Designing a minibinder against an excisionase

The binder, a 94-residue miniprotein, covers a largely helical surface of an excisionase from Alphaproteobacteria, along with the edge of the neighbouring strands. All structures and effects here come from computed predictions, and real binding may differ.

Target sequence: MPGADRLISTREAAEVLGVSSSYLAKSRLTGEGPRFIKIGARVLYRPSDLDAWLSERSRSSTAEYDAAS

Starting binder: QGLSAAELQAKIEKGDLSKETVRYVVDWLRSLAYDLEEEYPGPEELDFVIVDSNGEEHPLRMSKSVFEKMKEMAEKDPDLAAAIKFLEKYGKLQ

The predicted pose of the binder on its target:
């Protein structure tokens, strides 16, 4: 039963994704980033939500990527 | 889907302080500041206010060390640089 996705900070998520904290902060406002959890001012991410977001962006060619958007 | 550096620069040049523009800049920088506060603590606070074209106040508070970090990040992020320029031009320190 324990083994649930641990929550990580924006800094940790940015490191995992290879992006900046600035990018993630902007993505939360635009809705184009990974799902996140907000508790008051604190923002947290589940690693599984990062994986899901990356999987959605995974493409075999730039043509497929453009069409999917 | 957010404002590009070019879009923000144009708004700066025209003095476009629409509620939507001010809210976007302030909310983005507030969210980023919250992300940075744990790593860049400091006793000195900067307390900005931008007044939009409708007269509504949009406050933005952050530690000075966070603001300095944002300016460092902006050296490689044109969109962030434009947002900071917007804040510096139209934000009044309290």
């Amino acid at each position: 039963m324990p083994g649930a996705d641990r929550l990580i900070s924006t800094r940790e998520a940015a490191e995992v994704l290879g992006v900046s904290s600035s990018y993630l902060a902007k993505s939360r406002l635009t809705g184009e980033g990974p799902r996140f959890i907000k508790i008051g001012a604190r923002v947290l991410y589940r690693p599984s939500d990062l994986d899901a977001w990356l999987s959605e962006r995974s493409r075999s060619s730039t043509a497929e990527y453009d069409a999917a958007s | 889907q957010g404002l590009s550096a070019a879009e923000l620069q144009a708004k700066i040049e025209k003095g476009d302080l629409s509620k939507e523009t001010v809210r976007y800049v302030v909310d983005w920088l507030r969210s980023l500041a919250y992300d940075l506060e744990e790593e860049y603590p400091g006793p000195e606070e900067l307390d900005f206010v931008i007044v939009d074209s409708n007269g509504e106040e949009h406050p933005l508070r952050m530690s000075k060390s966070v603001f300095e970090k944002m300016k460092e990040m902006a050296e490689k992020d044109p969109d962030l640089a434009a947002a900071i320029k917007f804040l510096e031009k139209y934000g009044k320190l309290q």

Every substitution is in the binder. Each mutant is compared with the parent sequence, meaning the best design up to that point.

Problem: Could you tell me whether Y34->F + E39->V tends to improve or spoil predicted binding?

Solution: It tends to spoil it, and no reliable complex is modelled. In the parent's second helix, Y34 rests against target A41 and E39 forms a salt bridge with target R11. The mutant gives up both a hydroxyl and a charge, so neither change can be blamed alone.

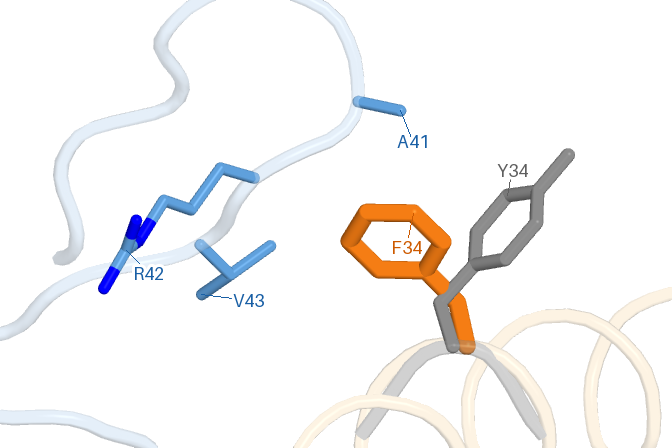
Y34->F near target A41, R42 and V43, with the old side chain gray, the new one orange and the target's residues blue. These views use one predicted model apiece and draw its polar contacts as dashes; the discussion ignores those that don't recur across predictions.

Problem: Is predicted binding gained or reduced with E39->L?

Solution: Greatly reduced, with no dependable placement on the target. Leucine cannot replace glutamate's charge pairing with target R11, which suggests that this salt bridge helps anchor the helix.

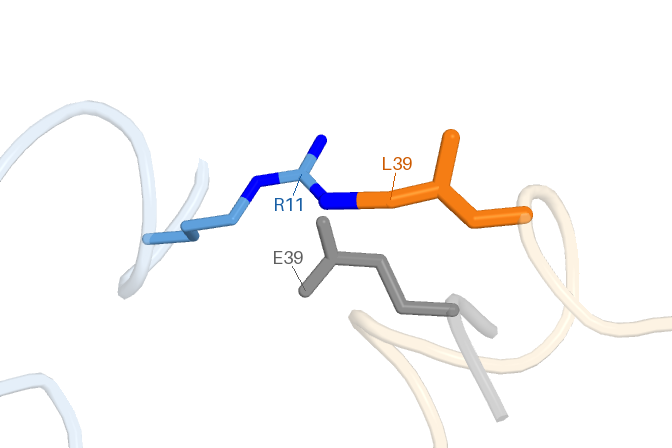
E39->L beside target R11.

Problem: Is W28->Y harmful or helpful to the modelled complex?

Solution: Very harmful, and the binding mode becomes uncertain. W28, in the second helix, lies against target A25 and K26 and hydrogen-bonds to the backbone of target S22. Tyrosine is also aromatic, but its smaller ring and differently placed donor probably cannot do both jobs.

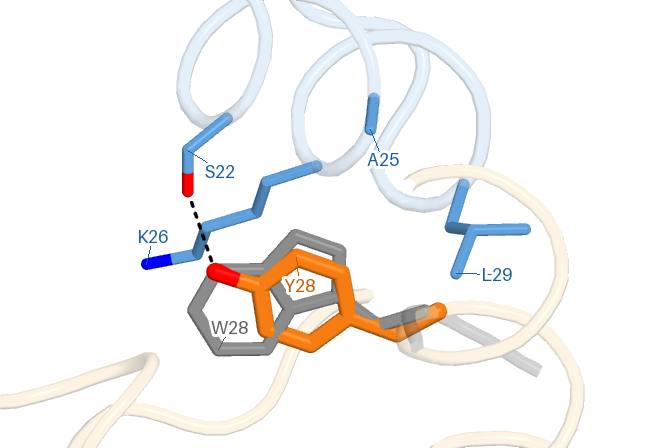
W28->Y with target S22, A25, K26 and L29.

Problem: What is L80->N expected to do to binding?

Solution: It weakens binding sharply, leaving no convincing complex. L80, in the fourth helix, only grazes target S22, too little to explain the loss. A polar side chain here may disturb the binder's own packing.

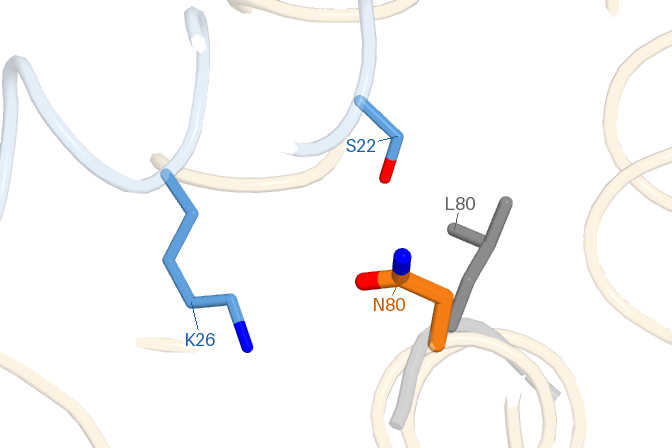
L80->N near target S22 and K26.

Problem: Does Y24->F tend to improve or spoil predicted binding?

Solution: It tends to improve it, and F24 joins the parent sequence. Tyrosine at this second-helix position only brushes target K26 and L29, whereas phenylalanine settles against both and against target T30. Without the hydroxyl, the ring probably suits their nonpolar parts better. Elsewhere, binder L3 gains a backbone hydrogen bond to target K26, and binder M73 loses contact with target S22.

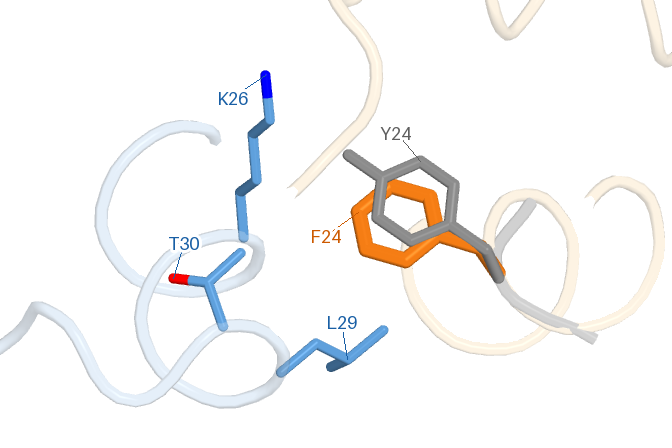
Y24->F with target K26, L29 and T30.

Problem: Is predicted binding gained or reduced with Q1->L + D27->G?

Solution: Reduced. Leucine at the binder's N-terminus makes a backbone hydrogen bond to target K26 and spreads over target Y23, K26, S27, T30 and E32. Glycine, however, loses most of D27's packing on target L29 and may loosen the second helix. Binder L3 also loses its hydrogen bond, and F24 its contact with target T30. The two substitutions' effects cannot be separated.

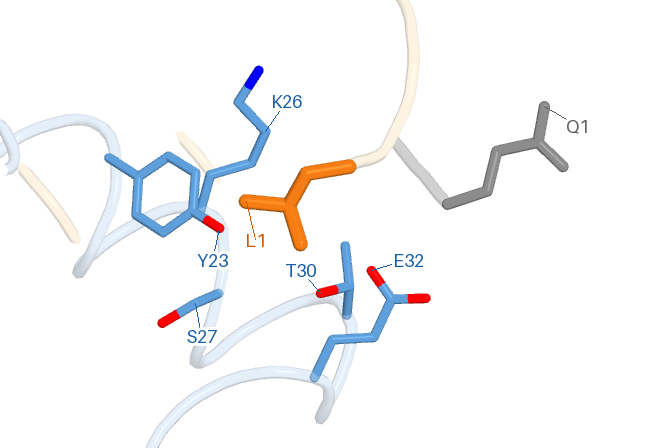
Q1->L with target Y23, K26, S27, T30 and E32.

Problem: Is S65->K harmful or helpful to the modelled complex?

Solution: Neither; it is roughly neutral, and the parent stays. Neither serine nor lysine at this third-helix position keeps contact with the target.

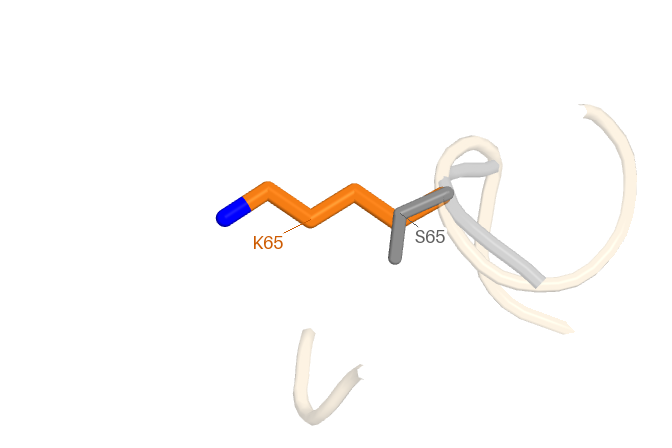
S65->K, with no target residue near enough to be drawn.

Problem: What is W28->E expected to do to binding?

Solution: It weakens binding severely, and no trustworthy arrangement emerges. In this parent, tryptophan covers target A25, K26 and L29. Glutamate might seem a match for the lysine, but it lacks both the broad ring and the donor for the backbone of target S22.

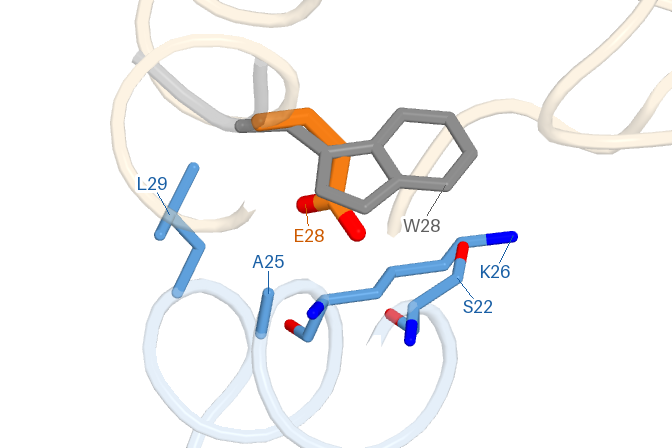
W28->E with target S22, A25, K26 and L29.

Problem: Could you tell me whether D35->L tends to improve or spoil predicted binding?

Solution: It tends to spoil it badly, with no reliable complex. From the second helix, D35 hydrogen-bonds to target T10 and forms a salt bridge with target R28. Leucine is close in size but can do neither, so the carboxylate appears to be what counts.

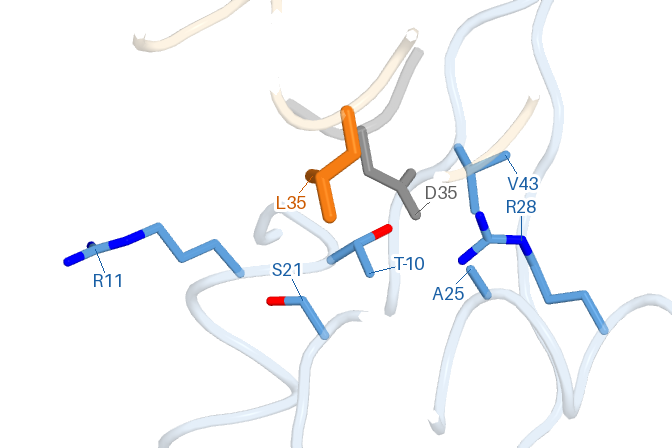
D35->L with target T10, R11 and R28 among its neighbours.

Problem: Is predicted binding gained or reduced with E39->I?

Solution: Reduced, though less than with leucine. Isoleucine still leans on target R11, but the salt bridge is gone. Nonpolar contact seems a poor exchange for charge pairing here.

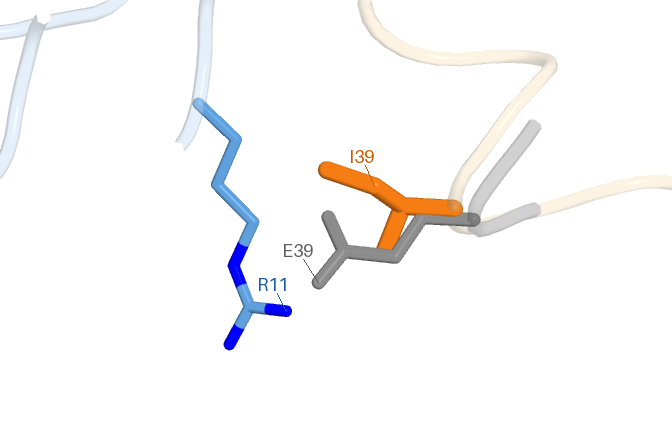
E39->I beside target R11.

Problem: Is Y34->E harmful or helpful to the modelled complex?

Solution: Helpful, and E34 is carried forward. Glutamate keeps tyrosine's contact with target A41 and adds a salt bridge to target K38. The gain likely comes from giving that lysine an acidic partner.

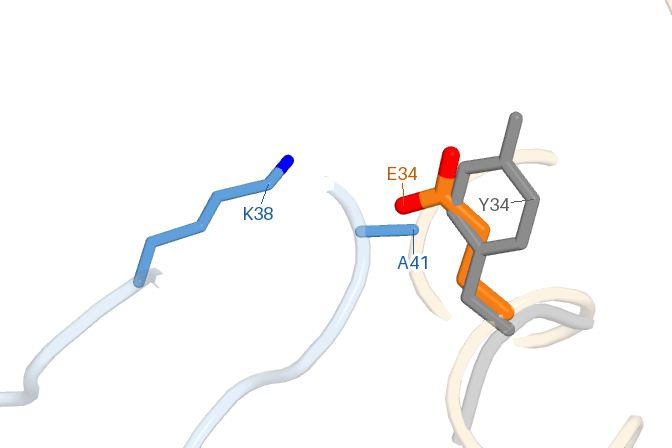
Y34->E with target K38 and A41.

Problem: What is W28->P expected to do to binding?

Solution: It weakens binding greatly, and the binder has no clear placement. Proline can supply neither the ring that covers target A25, K26 and L29 nor the hydrogen bond to target S22. It may also kink the helix.

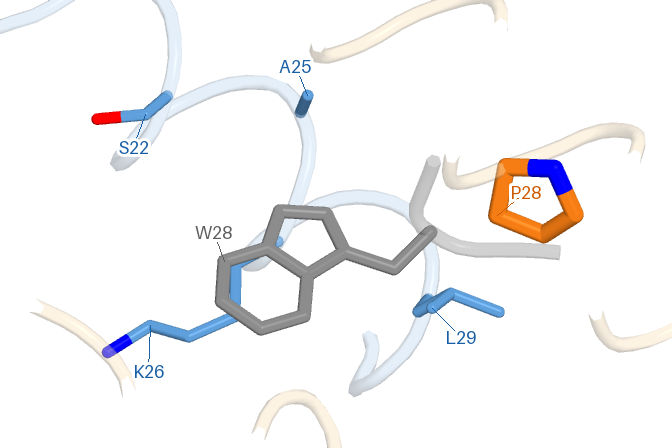
W28->P with target S22, A25, K26 and L29.

Problem: Does Q1->E + W28->F tend to improve or spoil predicted binding?

Solution: It tends to spoil it. Phenylalanine keeps only target K26 among tryptophan's partners and cannot hydrogen-bond to target S22. Position 1 loses contact with target E32, perhaps through charge repulsion, and binder F24 slips off target T30. New contacts, including binder S31 with target A25, evidently do not compensate. Either substitution could contribute to the loss.

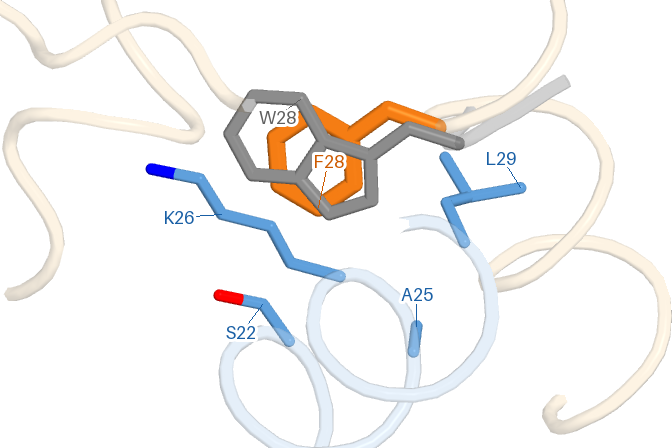
W28->F with target S22, A25, K26 and L29.

Problem: Is predicted binding gained or reduced with Q1->N + E38->R?

Solution: Gained, and both enter the parent sequence. Position 1 trades packing on target E32 for a backbone hydrogen bond to target K26. In the second helix, E38 has no lasting target contact, while its replacement sits near target R42, a like charge that would normally repel it. The contacts do not clearly explain the gain, since the earlier leucine at position 1 made a similar hydrogen bond, and neither substitution is tested alone.

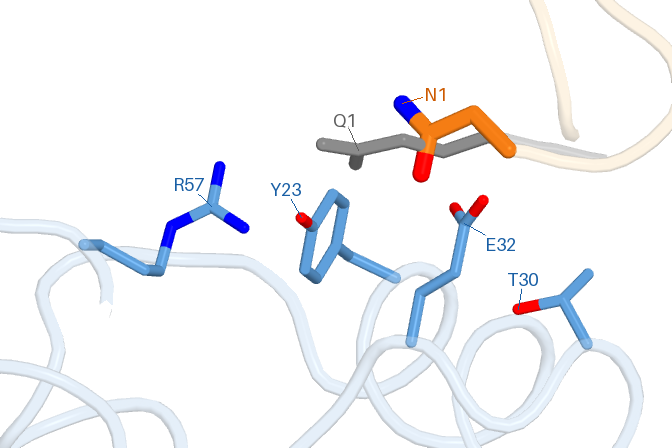
Q1->N with target Y23, T30, E32 and R57.

Problem: Is D27->H + D79->E harmful or helpful to the modelled complex?

Solution: Neither; it is about level, so the parent is kept. Histidine still lies against target L29, and the longer acid in the fourth helix preserves the salt bridge to target K26. Hydrogen bonds from binder L3 to target K26 and binder D77 to target S22 disappear with little net cost.

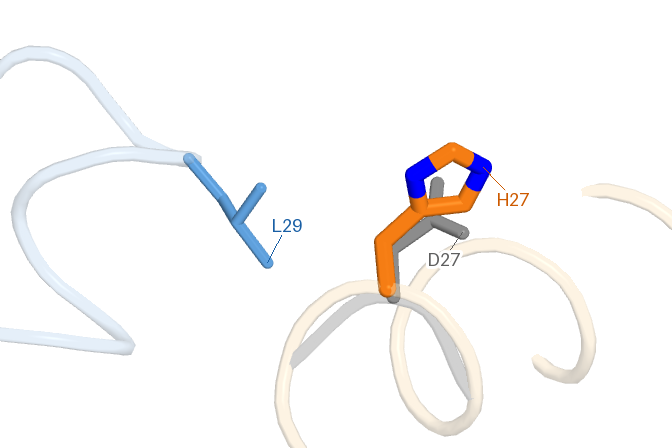
D27->H beside target L29.

Problem: What is D35->W expected to do to binding?

Solution: It weakens binding drastically, with no credible complex. Like leucine, tryptophan removes the carboxylate that links target T10 and R28, and its bulk may crowd the site as well.

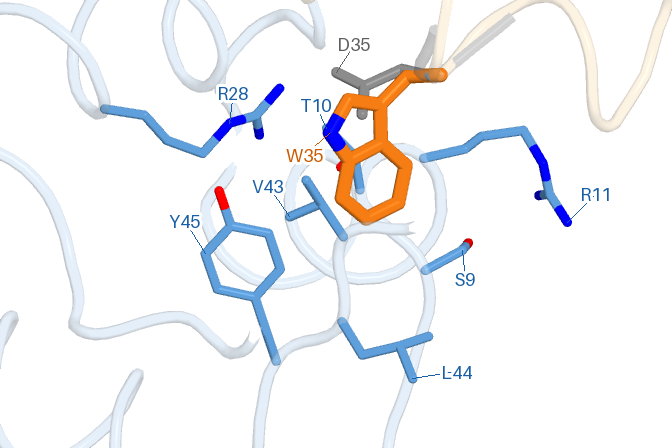
D35->W with target T10, R11 and R28 among its neighbours.

Problem: Could you tell me whether D27->V + W28->D tends to improve or spoil predicted binding?

Solution: It tends to spoil it badly, leaving the binding mode unresolved. Losing tryptophan's hold on target S22, A25 and K26 is the likely cause, given the other mutants at position 28. The effect of valine, which replaces the aspartate beside target L29, is not isolated.

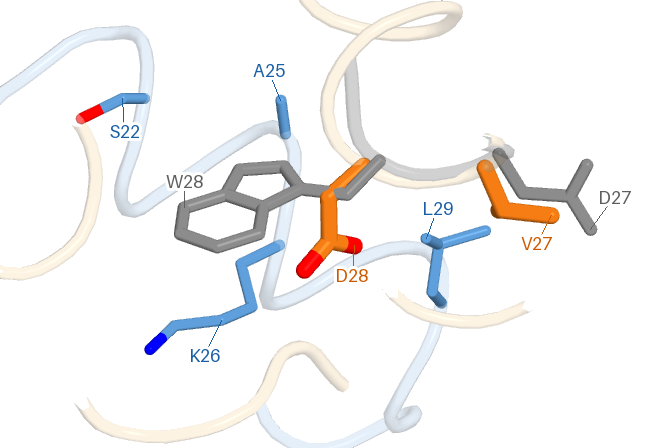
D27->V + W28->D with target S22, A25, K26 and L29.

Problem: Is predicted binding gained or reduced with D27->N?

Solution: Neither; it is essentially unchanged, and the parent stays. Asparagine rests on target L29 as aspartate does, so this contact seems not to need a charge.

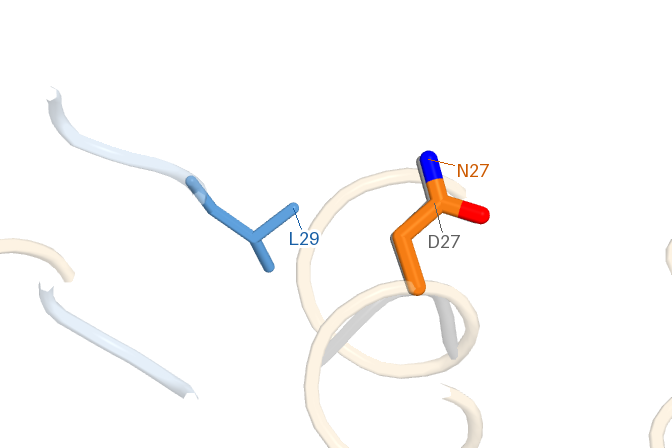
D27->N beside target L29.

The best design overall carries Q1->N + Y24->F + Y34->E + E38->R. It is predicted to be far better than the start, with a confidently modelled interface.

Final binder: NGLSAAELQAKIEKGDLSKETVRFVVDWLRSLAEDLEREYPGPEELDFVIVDSNGEEHPLRMSKSVFEKMKEMAEKDPDLAAAIKFLEKYGKLQ

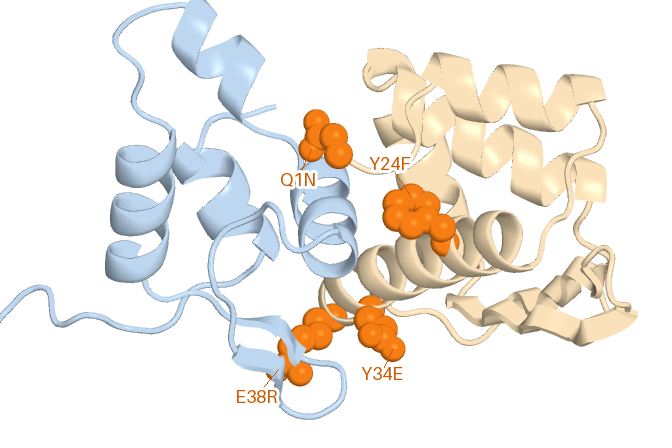
The final complex, with the target pale blue, the binder pale orange and the side chains that differ from the start as orange spheres.

The predictions favor a binder whose second helix combines aromatic packing with well-placed acids. Position 28 needs tryptophan, to cover target A25 and K26 and hydrogen-bond to the backbone of target S22. Position 24 does better with phenylalanine than tyrosine against target K26, L29 and T30. Acids are favored at 34 for target K38, at 35 for target T10 and R28, and at 39 for target R11.

Beyond that helix, the models favor keeping leucine at 80, while either acid at 79 pairs with target K26. Binder N1 and R38 are supported only as a pair. Position 27 tolerates asparagine, and 65 tolerates lysine. The changes to avoid are replacing W28, even with another aromatic, putting nonpolar side chains at 35 or 39, and placing asparagine at 80.